Designing an antibody against toxin CcdB

An aspartate in a loop of toxin CcdB from Sphingomonadales marks the site for this antibody Fv. All structures and changes in binding here are computed, and none has been checked by measurement.

Target: MAQFDVFRLDADTMVVDVQSDFHEGLRSRLTVPVQEVDVAGHRAKTRLNPIVVMNGQNFVVMTEWAASVPDGLLRQPVGSLADHRDVIIGAFDMLLTGF

Starting design: VH: EVQLVESGGGLIQPGGSLRLSCAASGLKLILKDLSWVRQAPGKGLEWVSVIDYDGDTYYADSVKGRFTISRDNSKNTLYLQMNSLRAEDTAVYYCARLSKSDQSWGQGTLVTVSS VL: DIQMTQSPSSLSASVGDRVTITCQASQDISSYLNWYQQKPGKAPKLLIYDASNLQTGVPSRFSGSGSGTDFTFTISSLQPEDIATYYCQQSYDDILTFGQGTRLEIK

Co-folded model of the target and the binder:
Amino acid sequence: MAQFDVFRLDADTMVVDVQSDFHEGLRSRLTVPVQEVDVAGHRAKTRLNPIVVMNGQNFVVMTEWAASVPDGLLRQPVGSLADHRDVIIGAFDMLLTGF
Amino acid sequence: EVQLVESGGGLIQPGGSLRLSCAASGLKLILKDLSWVRQAPGKGLEWVSVIDYDGDTYYADSVKGRFTISRDNSKNTLYLQMNSLRAEDTAVYYCARLSKSDQSWGQGTLVTVSS
Amino acid sequence: DIQMTQSPSSLSASVGDRVTITCQASQDISSYLNWYQQKPGKAPKLLIYDASNLQTGVPSRFSGSGSGTDFTFTISSLQPEDIATYYCQQSYDDILTFGQGTRLEIK
Repeated sequence: MAQFDVFRLDADTMVVDVQSDFHEGLRSRLTVPVQEVDVAGHRAKTRLNPIVVMNGQNFVVMTEWAASVPDGLLRQPVGSLADHRDVIIGAFDMLLTGF
Repeated sequence: EVQLVESGGGLIQPGGSLRLSCAASGLKLILKDLSWVRQAPGKGLEWVSVIDYDGDTYYADSVKGRFTISRDNSKNTLYLQMNSLRAEDTAVYYCARLSKSDQSWGQGTLVTVSS
Repeated sequence: DIQMTQSPSSLSASVGDRVTITCQASQDISSYLNWYQQKPGKAPKLLIYDASNLQTGVPSRFSGSGSGTDFTFTISSLQPEDIATYYCQQSYDDILTFGQGTRLEIK
């Protein structure tokens, strides 16, 4: 279990674990839903809801829907968004500070 | 298998209106960028409009203000409402999913605008 | 709208020839340019995406290069089945403009 691991919670719900590994001993993790989308063009999306790629598929990061999930529900990751760390952290910066 | 099937084309006089439909099977249209592309007889491809995955719409300058793209997710259908039609709108209209690595195109529907 | 200008508008070449088609964008589009093949009566087929990436199932004789405003499409050794019209298309913004096309014929 590592920061930016992606988990499927049910048929309709995927989340990325955004909680620092420094805090891995807590009973829950801060997660953000990711929604699979299909895009035709390259355009700047809002900084709050960036488009990221995992396993060749596009996902929108739904930063403002962040929620705590019990760590027992985060069992087998289906992938990782560690390569998109800076854009995901930037989305939280935007949510928290407006920059 | 993925199929996109356009309908609603036909002959119309200048100033008239038509609504094109694109019914999808084997692919859900929700959360996808979907485009209309047209081709006048003997001419090249012209991109017309897109509805993006979150519902924002964009149009070529040549149709802006006259055409409206929309999507009904419950019917899995894309639409193009064409108003104030002109002779230069005469074309085969394709419904298309123009994603980077997995594209789908319909067979096209002919719209003829002639007096 | 971003304008895409292809050259030449038509072209005749022999089997085995190297064929080059160019596309110029009216502004910097980075590498967000696609190449399509269209045969008469058929919908276009994507050959190359993001300037240089070959689509799955496309023969390796097709290639693309370039960035910014100037892009090149090459067929290294022309085959009879390559008779078609070829289009560039920018995917830089939400308005996905096509070039005017290049008709390729075999002598």

Numbering is sequential along each chain. Binder residues carry VH or VL, and all others belong to the target. Initially, the aspartate, D38, forms a salt bridge with VH R97 and hydrogen bonds with VH S99 and the backbones of VH L31 and VH D33. Further along the target loop, H42 and R43 meet VL. Each trial is compared with the reference, the best design so far.

Trial 1. What happens when VH L31Y and VH K32R in CDR-H1 accompany VH D102L in CDR-H3?

Result: Predicted binding is sharply reduced. VH L31 lies against Q35 and V37 in the reference, and VH K32 against D38. The variant cannot be placed reliably, so its contacts cannot identify the cause.

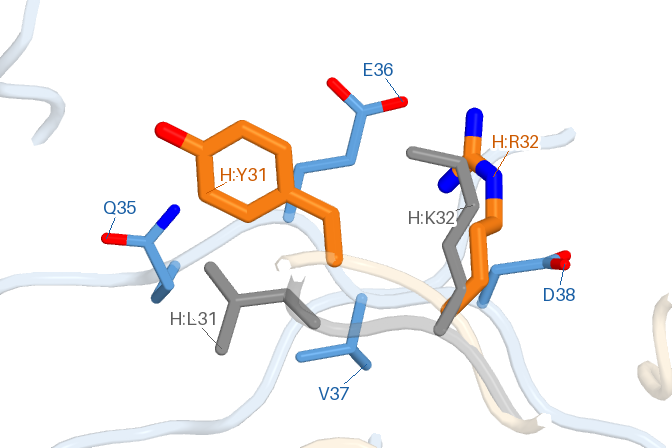
VH L31Y and VH K32R overlaid on the reference pose near Q35, V37 and D38, with old side chains gray, new ones orange and target residues blue. The close-ups each come from a single predicted structure, whose polar contacts are dashed; the description keeps to bonds found in a majority of the models.

Trial 2. How does VH Y58Q in CDR-H2 fare?

Result: Predicted binding is essentially unchanged. Tyrosine only grazes R43 and glutamine makes no lasting contact, so the ring seems dispensable.

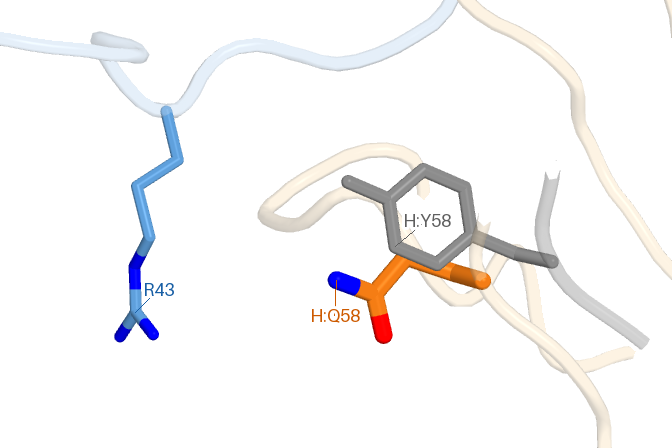
VH Y58Q with target R43.

Trial 3. What does VL Y92F in CDR-L3 do?

Result: The predicted effect is neutral. Tyrosine brushes H42 and R43, phenylalanine only H42. The hydroxyl apparently contributes little.

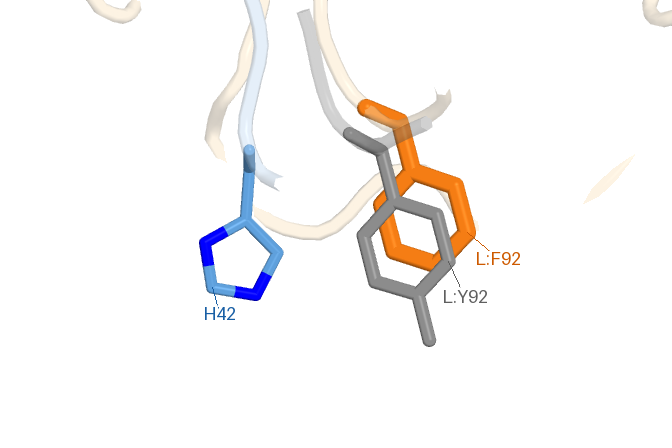
VL Y92F with target H42.

Trial 4. What follows from VH D33G, VH Y53F and VH R97S, one in each VH CDR?

Result: The variant scores far below the reference. It has no dependable pose. Serine cannot replace the VH R97 salt bridge to D38, but the other mutations also alter contacting residues, including VH Y53 against V37, V39 and I51, so the cause stays open.

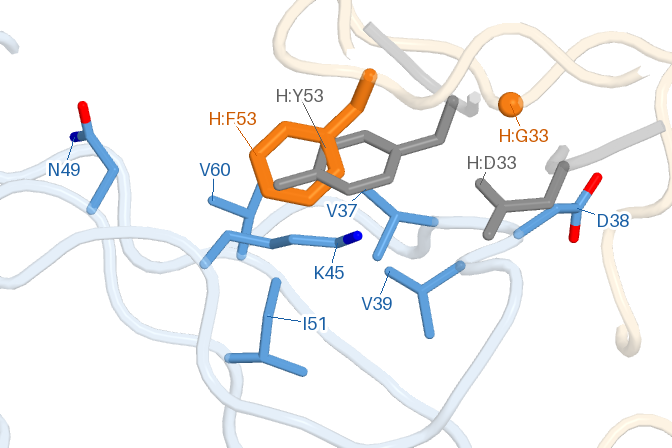
VH Y53F and VH D33G near target V37, D38, V39 and I51.

Trial 5. What about VH L31W alone?

Result: Predicted binding is improved. Like leucine, tryptophan rests against Q35 and V37 and keeps the backbone hydrogen bond to D38. Its broad ring may cover this strand-to-loop junction better, outweighing a lost VH D52 salt bridge to R43. This becomes the reference.

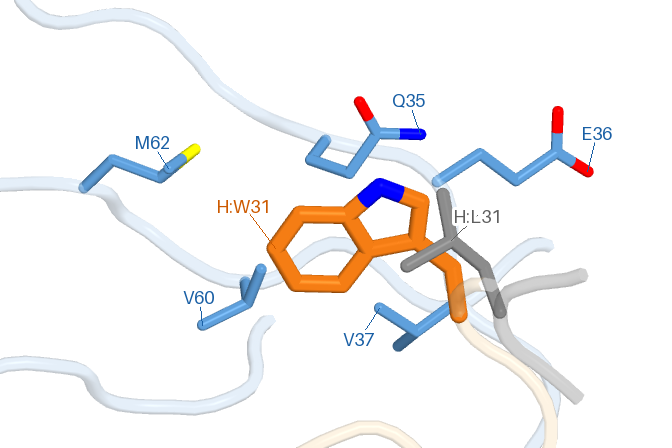
VH L31W near target Q35, E36 and V37.

Trial 6. How do VH D33M, VH L98E and VL Y32A fare together?

Result: They are expected to hurt badly. Methionine loses the aspartate's hydrogen bond to the A40 backbone, glutamate brings negative charge near D38, and alanine gives up contact with H42. Hydrogen bonds from VH S99 to D38 and VL S91 to H42 also go, though VL S91 gains one to G41. Any of the mutations could contribute.

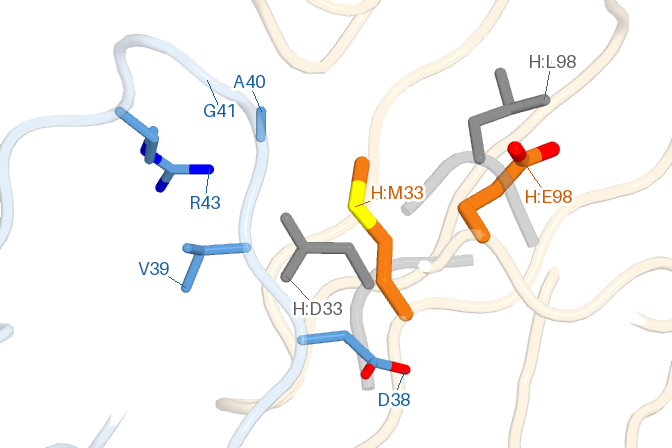
VH D33M and VH L98E near target D38, V39 and A40.

Trial 7. What does VH D33A do by itself?

Result: It scores level with the reference. Alanine retains a backbone hydrogen bond to D38, while VH V50 and VH D52 engage A40. These gains may offset losing the aspartate's bond to A40 and the VH S99 bond to D38.

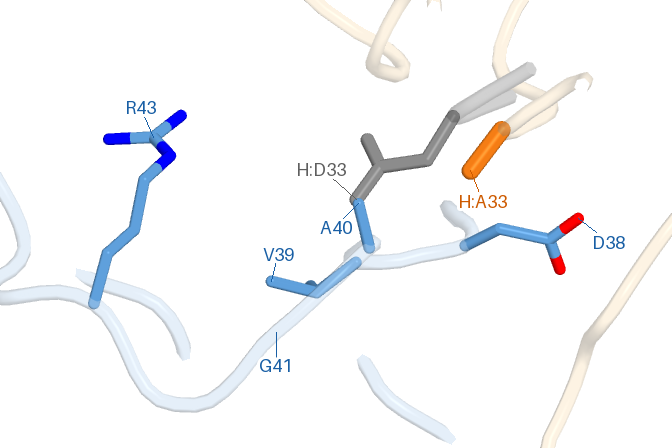
VH D33A near target D38, V39 and A40.

Trial 8. What comes of pairing VH K32R with VL D94Y in CDR-L3?

Result: Predicted binding stays about the same. Arginine adds a salt bridge to D38, and tyrosine meets R43 where aspartate now has no stable contact. VH D54 pairs with K45 and VL D93 with R43. The added contacts do not explain the flat outcome.

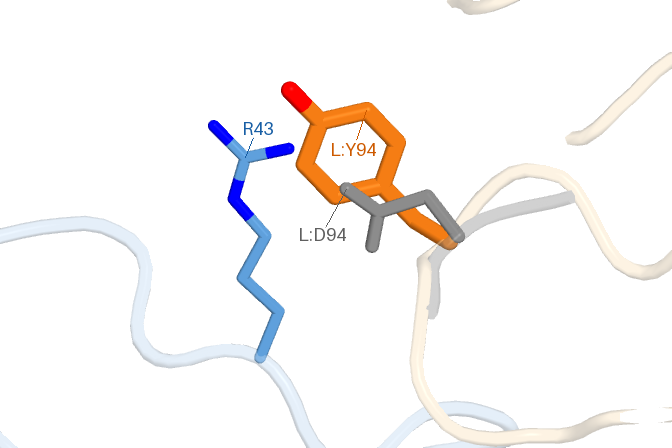
VL D94Y with target R43.

Trial 9. How do VH L98Y, VL S91T and VL L96I in the third CDRs perform?

Result: The predicted effect is strongly negative. The new tyrosine reaches A40, but isoleucine loses contact there, threonine loses the backbone bond to H42, and VH S99 releases D38. The changed shapes may seat the target loop poorly.

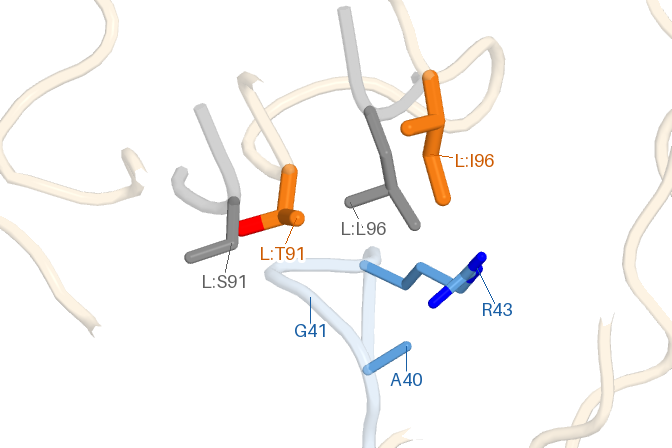
VL S91T and VL L96I near target A40, G41 and R43.

Trial 10. What if VH K32R and VH D33A join VH S99N in CDR-H3?

Result: The combination is expected to help. Arginine pairs with D38 and bonds to the E36 backbone. Asparagine keeps serine's hydrogen bond to D38 and adds packing. VH V50 and VH D52 again engage A40, while VL S91 loses its backbone bond to H42. More positive charge and less negative charge around D38 plausibly suit it, though no mutation earns sole credit. All three enter the reference.

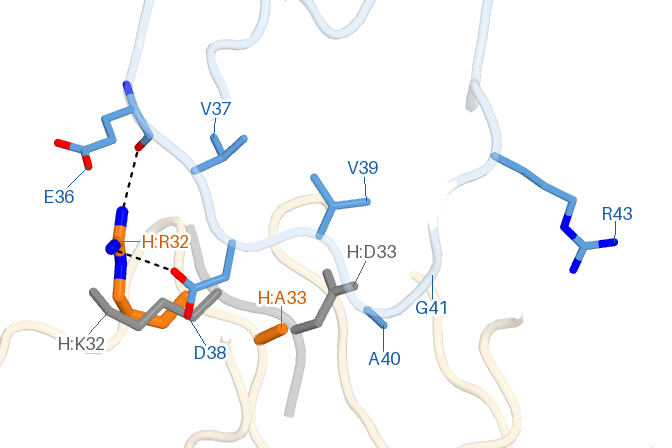
VH D33A and VH K32R near target E36, D38 and A40.

Trial 11. How does VL D94Y fare with VH L98V?

Result: Predicted binding is reduced. Tyrosine trades the aspartate's salt bridge with R43, present in this reference, for packing against A40 and R43. Neither residue at VH 98 holds the target, so any effect there is probably indirect.

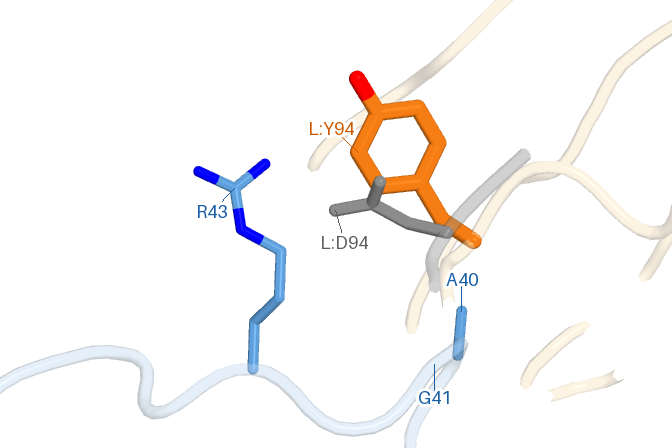
VL D94Y near target A40, G41 and R43.

Trial 12. What is the effect of VH R32M?

Result: This variant scores far below the reference. Methionine still lies against D38 but loses the salt bridge and the bond to the E36 backbone. Length alone seems insufficient beside these acidic residues.

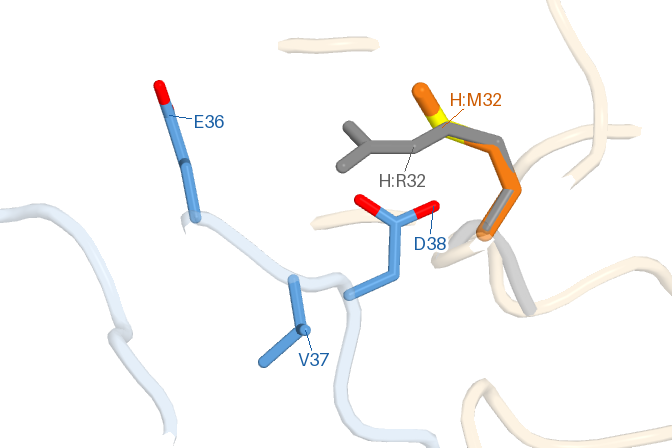
VH R32M near target E36, V37 and D38.

Trial 13. And VL D94Y with VH K100G in CDR-H3?

Result: The predicted effect is positive. Tyrosine gives up the R43 salt bridge but spreads across A40, G41, R43 and K45, bonding to the R43 backbone. Glycine drops lysine's faint contact with N58. VH R32 gains a salt bridge to E36 and VH N99 a bond to the V39 backbone, while a few contacts elsewhere fade. Glycine may let CDR-H3 settle differently, and the tyrosine's mixed history suggests that context matters. Both mutations join the reference.

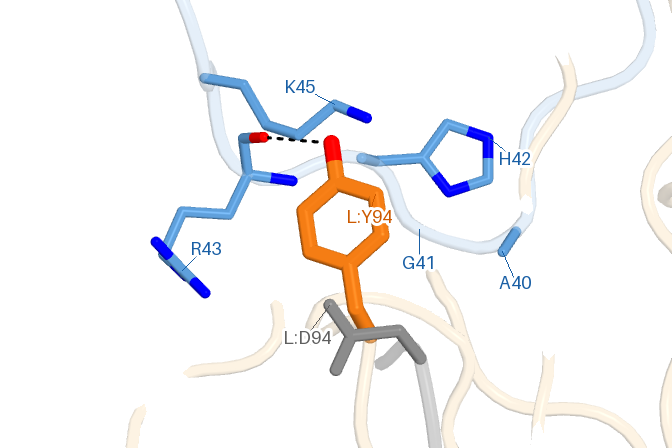
VL D94Y near target A40, G41, R43 and K45.

Trial 14. What do VH Y53N and VH R97N do together?

Result: Predicted binding falls steeply. No trustworthy pose emerges. Asparagine probably replaces neither the ring covering V37, V39, I51 and V60 nor the charge pairing with D38, but the two losses cannot be separated.

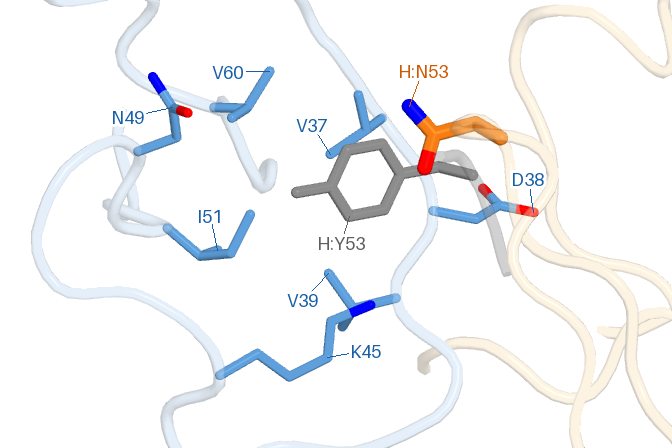
VH Y53N overlaid on the reference pose near target V37, V39, I51 and V60.

Trial 15. How does VL Y32P in CDR-L1 compare?

Result: It is expected to make little difference. Proline still rests against H42, suggesting that an aromatic ring is unnecessary. The VH R32 salt bridge to E36 disappears without evident cost.

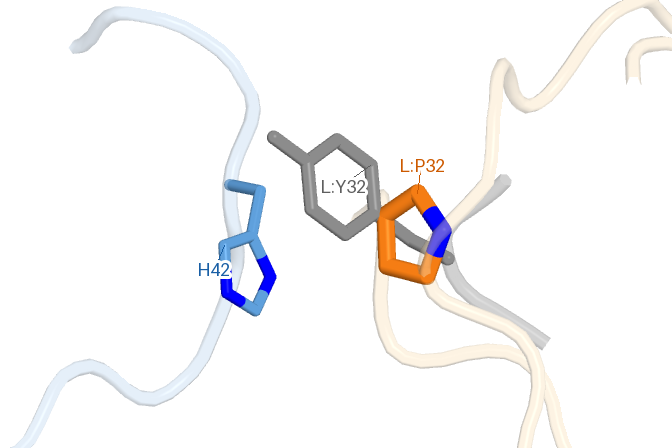
VL Y32P with target H42.

Trial 16. What follows from VL Y92R and VL Y94W?

Result: The pair is expected to hurt. Arginine keeps the contacts with H42 but loses those with R43, perhaps through charge repulsion. Tryptophan shifts toward D38, V39 and A40, leaving R43 and K45. New contacts with G41 apparently do not compensate.

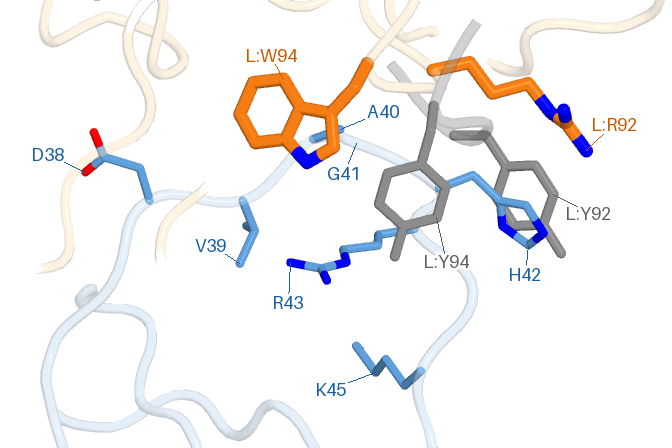
VL Y94W and VL Y92R near target A40, H42, R43 and K45.

Trial 17. What does VH D52E in CDR-H2 do?

Result: Predicted binding is reduced. Glutamate bonds to the A40 and G41 backbones but loses aspartate's K45 salt bridge and packing against A40. VH A33 and VH V50 also leave A40, though VL L96 reaches it. The extra methylene may spoil a close fit.

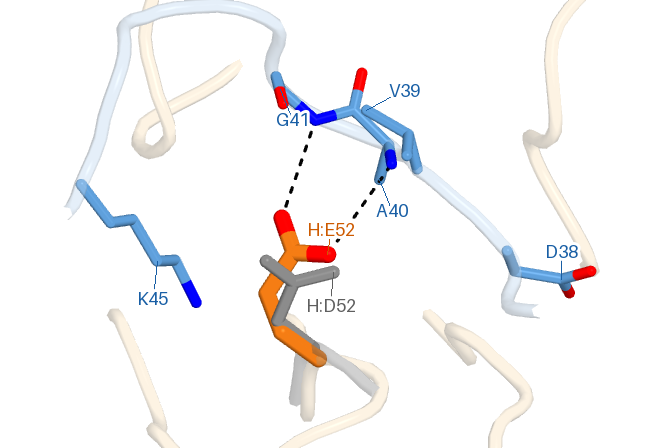
VH D52E near target A40, G41 and K45.

The best design is that of trial 13, with predicted binding far above the start. It carries VH L31W, VH K32R, VH D33A, VH S99N, VH K100G and VL D94Y.

Final design: VH: EVQLVESGGGLIQPGGSLRLSCAASGLKLIWRALSWVRQAPGKGLEWVSVIDYDGDTYYADSVKGRFTISRDNSKNTLYLQMNSLRAEDTAVYYCARLNGSDQSWGQGTLVTVSS VL: DIQMTQSPSSLSASVGDRVTITCQASQDISSYLNWYQQKPGKAPKLLIYDASNLQTGVPSRFSGSGSGTDFTFTISSLQPEDIATYYCQQSYDYILTFGQGTRLEIK

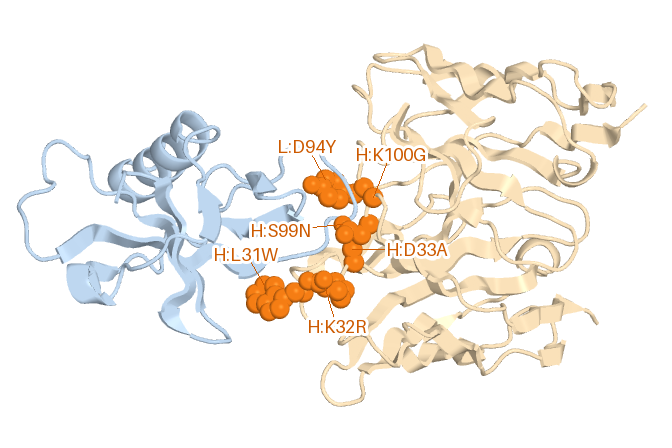
The final complex, with the target pale blue, the binder pale orange and side chains that differ from the start as orange spheres.

The predictions favor surrounding D38 with positive charges and hydrogen bond donors: arginines at VH 32 and VH 97, asparagine at VH 99, and the CDR-H1 backbone. They favor tryptophan at VH 31 over Q35 and V37, with tyrosine retained at VH 53 on the hydrophobic patch. In the best model, alanine at VH 33 leaves room around A40, aspartates at VH 52, 54 and 56 meet K45, and VL D93 meets R43. Tyrosines at VL 92 and 94 cover the loop's far end, the latter favored only alongside VH G100.

The clearest changes to avoid are removing the charge at VH 32 and lengthening VH D52. Replacing VH Y53 and VH R97 together, reshaping VL 91 and 96 along with VH 98, and pairing VL Y92R with VL Y94W are also predicted to hurt.